# An antibody Fv against a response regulatory domain

The target, a response regulatory domain-containing protein from Candidatus Campbellbacteria: MKKTILIIEDFAELLRLWKKLLSNEAFVLTAETLQQAEELFQRHKKEIDLIAVDGEVNGPVNNTVILIKKITEEFPSAKILAISGDDNNNKILINAGCGHSVTKPDTWKKIAELLA

The starting Fv: VH: EVQLQESGPSLVKPSQTLSLTCSVTGDLVSRNLWSWIRKFPGNKLEYMGYILFLDYTGYHPSLKSRISITRDTSKNQHYLQLSSVTTEDTATYYCANFSLKYWGEGTLVTVSA VL: DIVLTQSPATLSVTPGDSVSLSCRASQSVDTRLHWYQQKSHESPRLLIKYASYLESGIPSRFSGSGSGTDFTLSINSVETEDFGMYFCQQSKEANPTFGGGTKLEIK

Predicted starting complex, target first:
């Protein structure tokens, strides 16, 4: 059975590329805004096996921390992957509840690894 | 700190190919997404295109028949080629990261007979 | 393509004046609108991202507001170092576009 992932990223072409690269391995839900991310999470949280979240979505650095904490509180077993190009920002996202971190070029490989 | 530096000829003849190099320090070309932008006389900026990992590219529609953006991760460089240039391609050319936060110094390229 | 129209084209002010620069989009860009400063012989410098978020290292006299199609960059008490060109840029589309610029010059 294919696993379901939610990828939260404000750059639509990167989401499209990640969805294309991962389509044989997972059902890929994508959100370009924090509002879309919240809606998809609430609708699908019992189905989602992995959430990949950029530290910055249409706003300041680490503006996804509140969402990450909410996911961790509502769904403690969720696997959450932080996407950032900066080690210090990744540490902040890890402290918020992400169990893993990755840079953008390596994101799709890390997702595939975590689904295995 | 990420630093970008454009290099290439400052004068190109019409119908030739303009070729520019962006040298990156302070980051790896393999770890980021890269862009080219140009500024025409009269202060008009035009986004030309980008290159992602796995060499996926996206180009401005008006340029897509003439533009090529490539990279060489072993040299930590990315490149712009613009074929069949005319005097209307005279501009200052910048390389930048994808979010357009870090810009090179820019290089003026004049297309003239 | 999303067209960004900046006004005024030129704004002449005395240091100490407060000013507002306008950027209007031909269709909604939500909050994916960014502001740049470019001084003579320099590269563009990011000032404001996502309509209202001040970039690190930019003086607090700069601020941005707006969403959808109408956006404003404000400079409270212009300093001599602020003279130059200001551009808006949208990132809603895969290939972003820039406004035509506003030149801020000394009166």

The site has a nonpolar patch, where target Phe11, Leu14, Leu17, Leu21 and Pro105 meet the heavy chain. The light chain faces target loops carrying Asp10, Glu32, Glu56 and Asn58–Pro60. Numbering is sequential along each chain.

Every structure here is predicted, and every effect reflects a model's scoring of the interface, not a measurement. Each round mutates the best design so far, called the parent, and only gains are carried forward.

## The nonpolar patch and the acidic loops

Round 1 makes heavy-chain p.Phe98Tyr + light-chain p.Tyr53Lys. The phenylalanine rests on target Phe11, and the old tyrosine on target Gly59 and Pro60. The result is a large predicted loss, with no reliable placement of the Fv. An awkwardly buried hydroxyl or the loss of a ring against proline could be responsible.

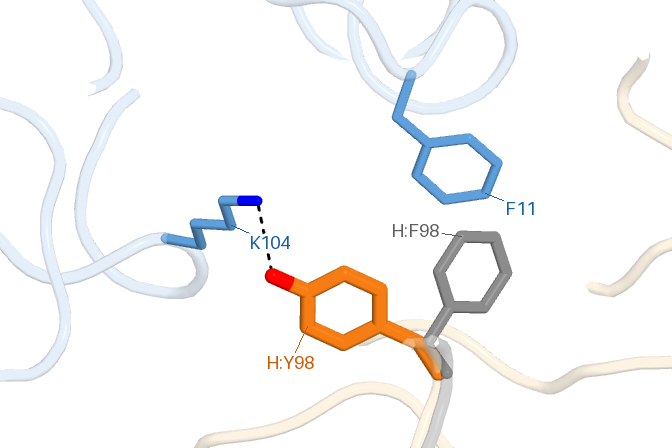
Heavy-chain p.Phe98Tyr near target Phe11 and Lys104, with the old side chain gray, the new one orange and target residues blue. The close-ups each come from a single predicted structure, whose polar contacts are dashed; the text follows the consensus of the predictions, so the two can differ.

Round 2 brings heavy-chain p.Ser30Glu + p.Leu52Val. The serine grazes target Pro105, and the leucine brushes target Phe11 and Leu17. Predicted affinity is about unchanged. Glutamate still grazes Pro105, valine reaches only Leu17, and heavy-chain Phe53 gains target Leu21. Such glancing contacts probably contribute little.

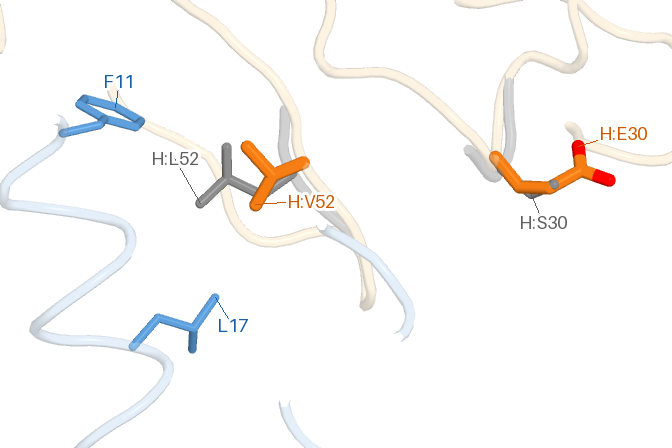
Heavy-chain p.Ser30Glu + p.Leu52Val with target Phe11 and Leu17.

Round 3, heavy-chain p.Leu52Asp + light-chain p.Arg32Ser, replaces the same leucine and an arginine that forms a salt bridge with target Glu32 and hydrogen bonds with target Asn58 and the Asp10 backbone. The variant is far less likely to bind, by the model, and its position is uncertain. A carboxylate beside nonpolar residues is plausibly costly, and the missing arginine may contribute.

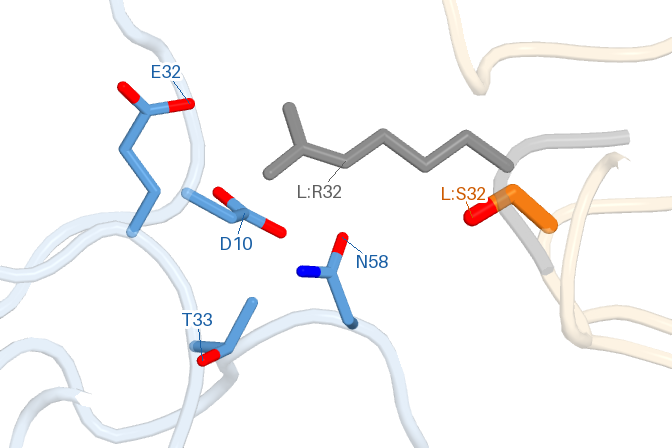
Light-chain p.Arg32Ser with target Asp10, Glu32 and Asn58.

Round 4 tries heavy-chain p.Ser30Leu + p.Tyr56His, where the serine skims target Pro105 and the tyrosine lies against target Leu17. By the score, it is roughly a tie. Both contacts persist, suggesting that a smaller ring can cover Leu17.

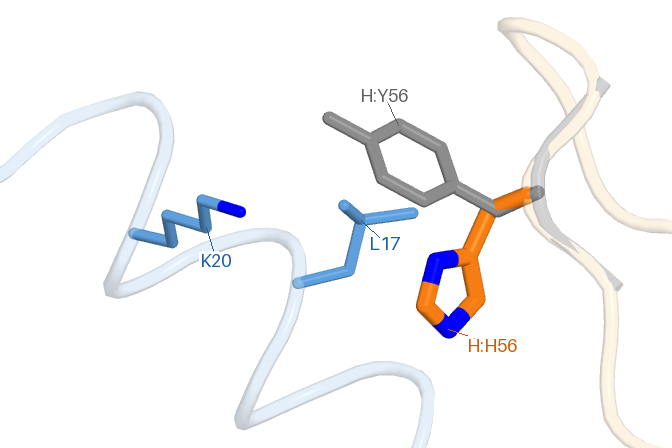
Heavy-chain p.Tyr56His with target Leu17 and Lys20.

Round 5 makes light-chain p.Tyr50Arg + p.Tyr53Lys. Together these tyrosines cover target Asn58–Pro60, and the first hydrogen-bonds to target Asp10. Predicted affinity decreases sharply, and no dependable complex emerges. Despite the nearby acids, this loop seems to prefer flat rings to flexible cations.

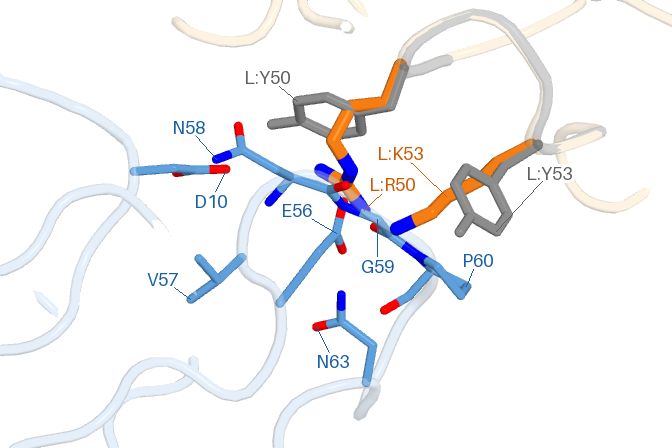
Light-chain p.Tyr50Arg + p.Tyr53Lys, overlaid on the parent's pose, with target Asp10 and Asn58–Pro60.

## Around target Phe11, Leu14 and Leu17

Round 6 introduces heavy-chain p.Leu33Met + p.Phe98His. The leucine has no consistent partner, while the phenylalanine touches target Phe11. This is a predicted gain, and the variant becomes the parent.

Methionine reaches target Phe11 and Leu14, and histidine keeps Phe11. Heavy-chain Leu52 also settles against Phe11, while heavy-chain Phe53 trades target Leu17 and Trp18 for Lys104. The longer, flexible methionine may fill a gap, although the two mutations' effects are not separated.

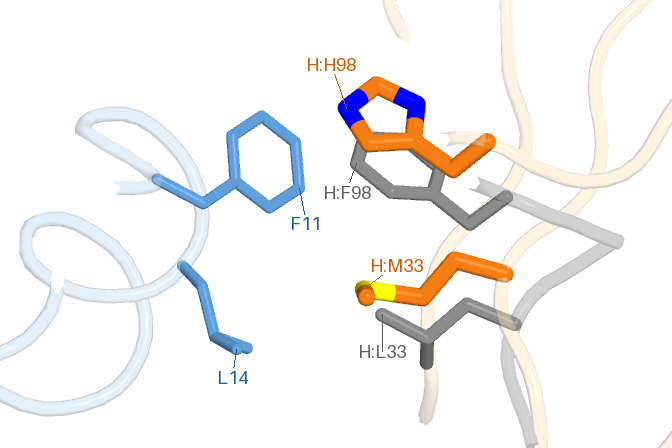
Heavy-chain p.Leu33Met + p.Phe98His with target Phe11 and Leu14.

Round 7 combines heavy-chain p.Tyr56His + light-chain p.Ser52Lys. The tyrosine contacts target Leu17, and the serine has no lasting contact. Predicted affinity stays about level. Histidine again covers Leu17 and lysine finds no partner, which probably explains the indifference.

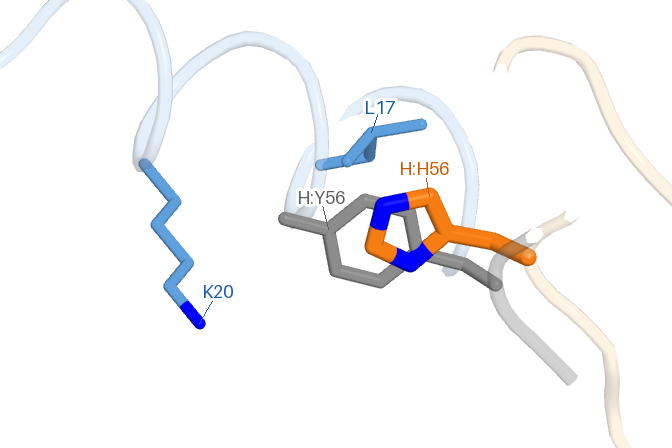
Heavy-chain p.Tyr56His beside target Leu17 and Lys20.

Round 8 makes heavy-chain p.Leu52Phe + light-chain p.Ala94Ile. Both old residues touch target Glu13, and the leucine also meets Phe11. The variant is far inferior by the score. Isoleucine keeps Glu13, but the new ring lies on target Leu14 and Leu17. Heavy-chain Met33 loses Leu14, and heavy-chain Phe53 regains Leu17. The added bulk may disturb a close fit.

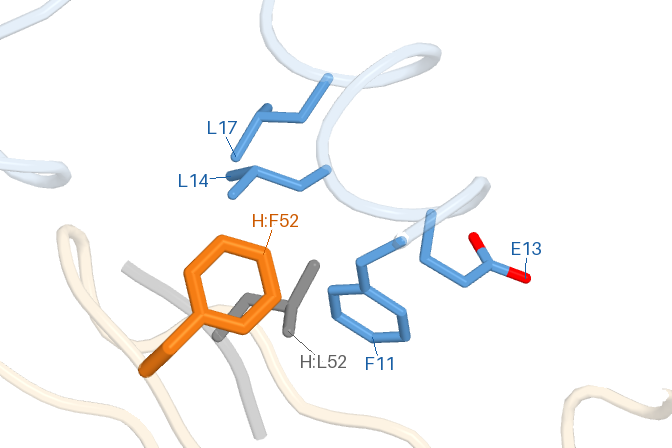
Heavy-chain p.Leu52Phe with target Phe11, Glu13, Leu14 and Leu17.

Round 9 tests heavy-chain p.Phe53Asn + p.Tyr56His. The phenylalanine sits against target Leu14, Lys104 and Pro105, and the tyrosine against Leu17. A large predicted loss follows, without a trustworthy pose. Since the histidine is tolerated in earlier rounds, losing the phenyl ring is the likelier cause in this particular loop sequence.

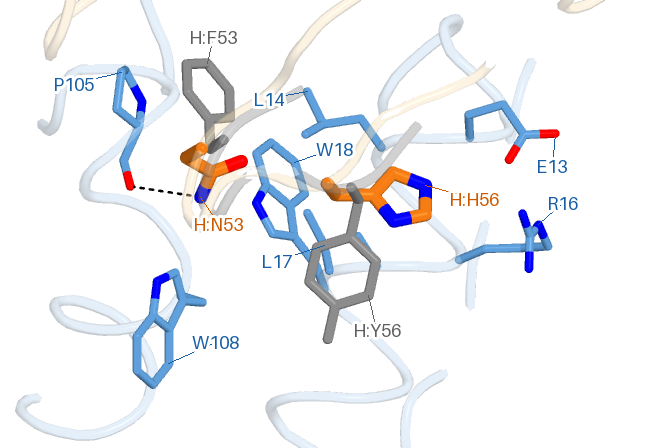
Heavy-chain p.Phe53Asn + p.Tyr56His with target Leu14, Leu17 and Pro105.

Round 10 is heavy-chain p.Leu52Arg + light-chain p.Tyr53Val. The leucine touches target Phe11 and Glu13, and the tyrosine target Gly59 and Pro60. The model finds binding far less likely and cannot settle on an arrangement. Charge may again suit the nonpolar patch poorly, or valine may cover too little of the loop.

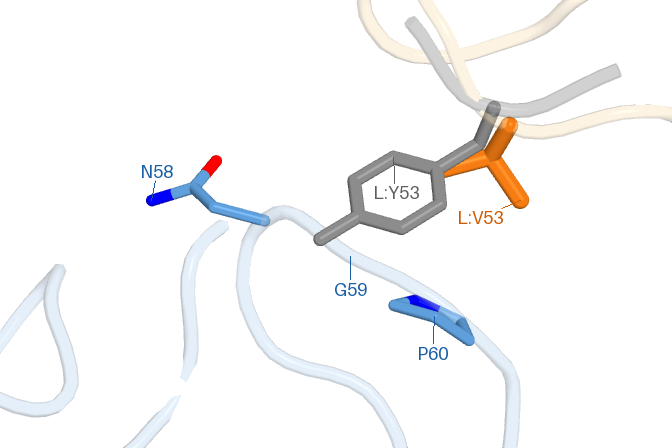
Light-chain p.Tyr53Val with target Asn58, Gly59 and Pro60.

## The Pro105 edge and the salt bridges

Round 11 makes heavy-chain p.Arg31Ile + p.Leu54Ile. The arginine only brushes target Pro105, and the leucine leans on target Leu21. Predicted affinity decreases. In the heavy chain, Ile31 presses on Pro105, Ile54 shifts to target Leu17 and Tyr50 gains target Phe11, but Met33 and Tyr56 lose target Leu14 and Leu17, respectively. Branching near the backbone may distort the packing.

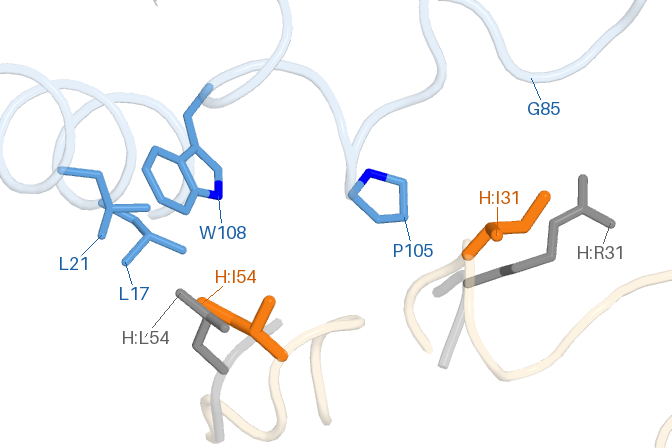
Heavy-chain p.Arg31Ile + p.Leu54Ile with target Leu17, Leu21 and Pro105.

Round 12, heavy-chain p.Arg31Leu + light-chain p.Lys49Ser, changes that arginine near target Pro105 and a lysine paired with target Glu56. The variant is inferior by the score. Leucine makes fuller contact with Pro105, but the salt bridge disappears. The added packing apparently fails to repay the removal of one or both cations.

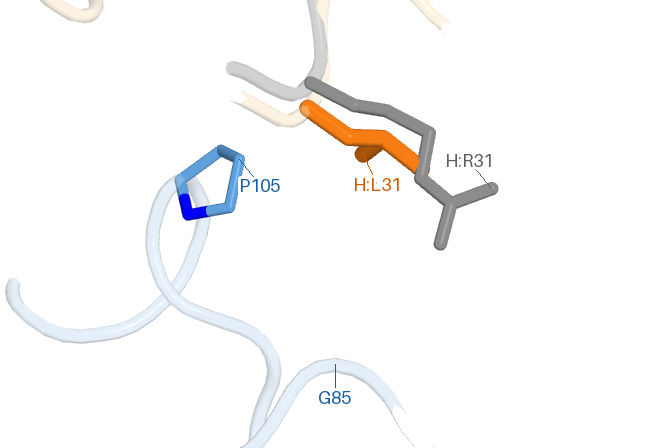
Heavy-chain p.Arg31Leu with target Gly85 and Pro105.

Round 13 tries light-chain p.Arg32Leu + p.Lys49Asn. The arginine engages target Glu32 and the Asp10 backbone, and the lysine target Glu56. Binding is about as likely as before, by the model.

Both salt bridges vanish, and leucine rests on target Asn58. Light-chain Tyr50 moves its hydrogen bond from Asp10 to Glu56 and heavy-chain Tyr50 gains target Phe11, while some packing against target Leu14 and Gly59 is lost. The new contacts may compensate, or the bridges may be worth little in competition with water.

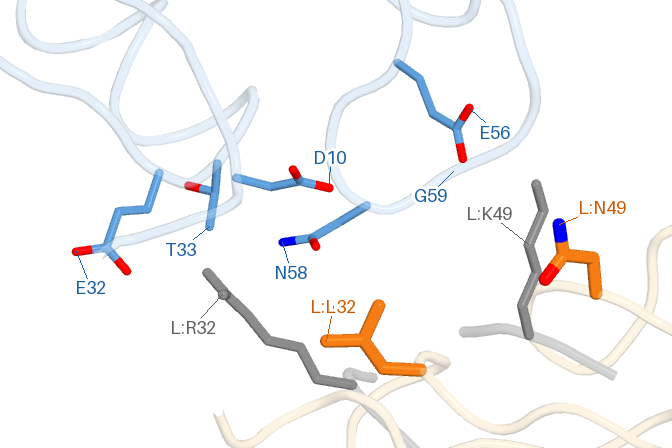
Light-chain p.Arg32Leu + p.Lys49Asn with target Asp10, Glu32, Glu56 and Asn58.

Round 14 pairs heavy-chain p.Asn32His + light-chain p.Ser52Lys, at two positions without a persistent target contact. Predicted affinity increases, and both mutations enter the parent. Neither new residue steadily touches the target, so the contacts do not explain the gain.

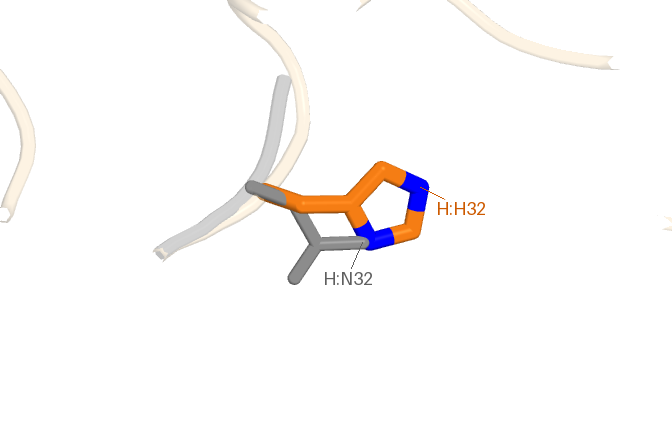
Heavy-chain p.Asn32His, with no target residue near enough to draw.

Round 15 makes heavy-chain p.Phe53Asn + p.Leu54Pro. The phenylalanine contacts target Leu14, Lys104 and Pro105, and the leucine target Leu21 and Trp108. The variant is superior by the score and becomes the parent.

Asparagine hydrogen-bonds to the Pro105 backbone, while the new proline has no steady partner. Heavy-chain Leu52 leaves target Phe11 and Glu13. Heavy-chain Arg31 now forms a salt bridge with target Asp87, hydrogen-bonds to the Gly85 backbone and lies against Thr103. The same asparagine accompanies a large predicted loss in round 9, so context appears decisive: proline may reshape the loop, perhaps helped by heavy-chain His32.

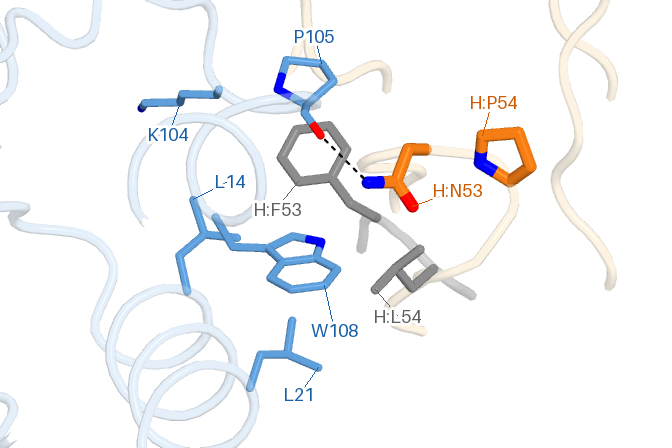
Heavy-chain p.Phe53Asn + p.Leu54Pro with target Leu14, Leu21, Lys104, Pro105 and Trp108.

## Around target Glu32 and Pro60

Round 16 introduces heavy-chain p.Tyr56Arg + light-chain p.Arg32Glu. The tyrosine covers target Leu17 and Leu21, and the old arginine engages target Asp10, Glu32 and Asn58. Predicted affinity decreases steeply, leaving no credible pose. Glutamate probably repels the target's acids, and arginine may be a poor cover for leucines.

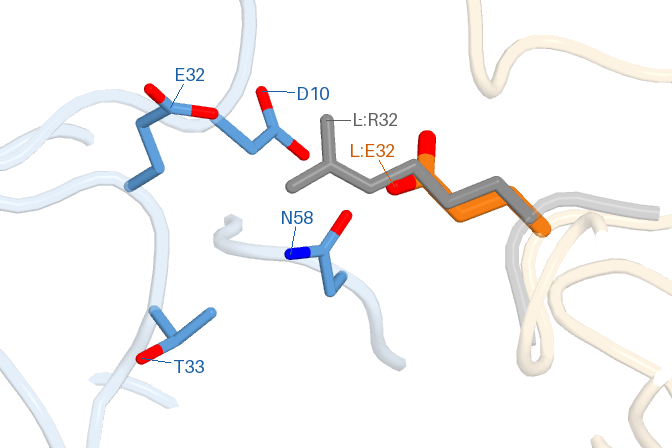
Light-chain p.Arg32Glu with target Asp10, Glu32 and Asn58.

Round 17 makes heavy-chain p.Ser30Phe + light-chain p.Tyr53Trp. The serine skims target Thr103 and Pro105, and the tyrosine spans target Gly59 and Pro60. The outcome is a predicted loss. Phenylalanine makes the same faint contacts, while tryptophan keeps only Pro60, suggesting that its larger ring fits the loop less well.

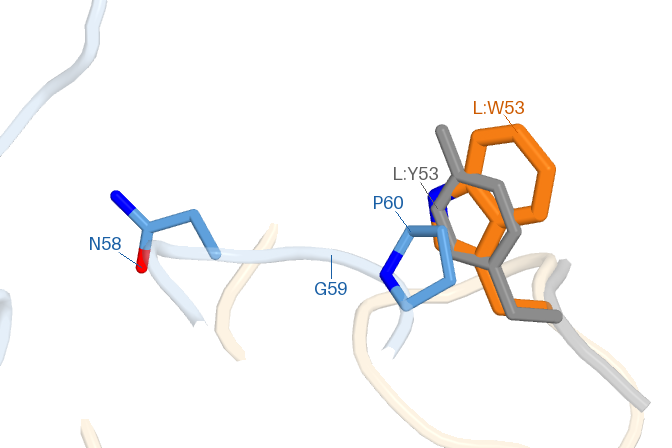
Light-chain p.Tyr53Trp with target Asn58, Gly59 and Pro60.

## The whole interface

The best design comes from round 15 and is far superior to the start by the score. It carries heavy-chain p.Asn32His + p.Leu33Met + p.Phe53Asn + p.Leu54Pro + p.Phe98His and light-chain p.Ser52Lys, and its interface is confidently predicted.

Its sequence: VH: EVQLQESGPSLVKPSQTLSLTCSVTGDLVSRHMWSWIRKFPGNKLEYMGYILNPDYTGYHPSLKSRISITRDTSKNQHYLQLSSVTTEDTATYYCANHSLKYWGEGTLVTVSA VL: DIVLTQSPATLSVTPGDSVSLSCRASQSVDTRLHWYQQKSHESPRLLIKYAKYLESGIPSRFSGSGSGTDFTLSINSVETEDFGMYFCQQSKEANPTFGGGTKLEIK

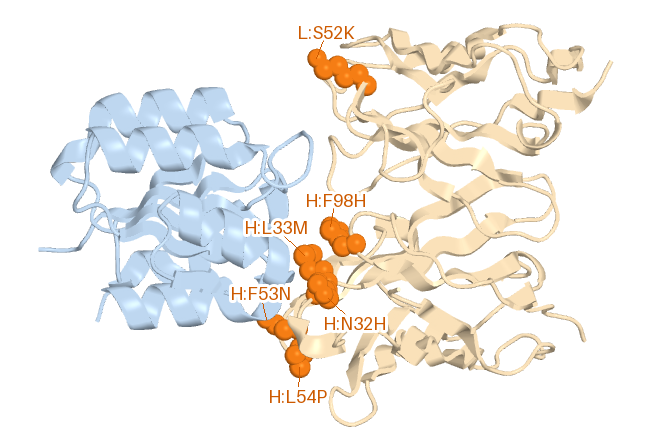
The final complex, with the target pale blue, the binder pale orange and side chains that differ from the start as orange spheres.

In the heavy chain, the predictions favor moderately sized nonpolar residues, Met33 and Leu52, around target Leu14. Rings suit positions 50 and 98 against target Phe11, and position 56 against target Leu17. At the edge, the favored combination has heavy-chain Arg31 reaching target Asp87, His32 lying on target Gly85 in the final model, and Asn53, accompanied by Pro54, bonding to the backbone of target Pro105.

In the light chain, they favor Tyr50 and Tyr53 over target Asn58–Pro60. Light-chain Arg32 and Lys49 complement the target's acids, although leucine and asparagine together are tolerated there.

Because all mutations come in pairs, the warnings are tentative. The predictions disfavor charge or extra bulk at heavy-chain 52, aliphatic replacements for heavy-chain Arg31, an acid at light-chain 32, and replacing either of those light-chain tyrosines.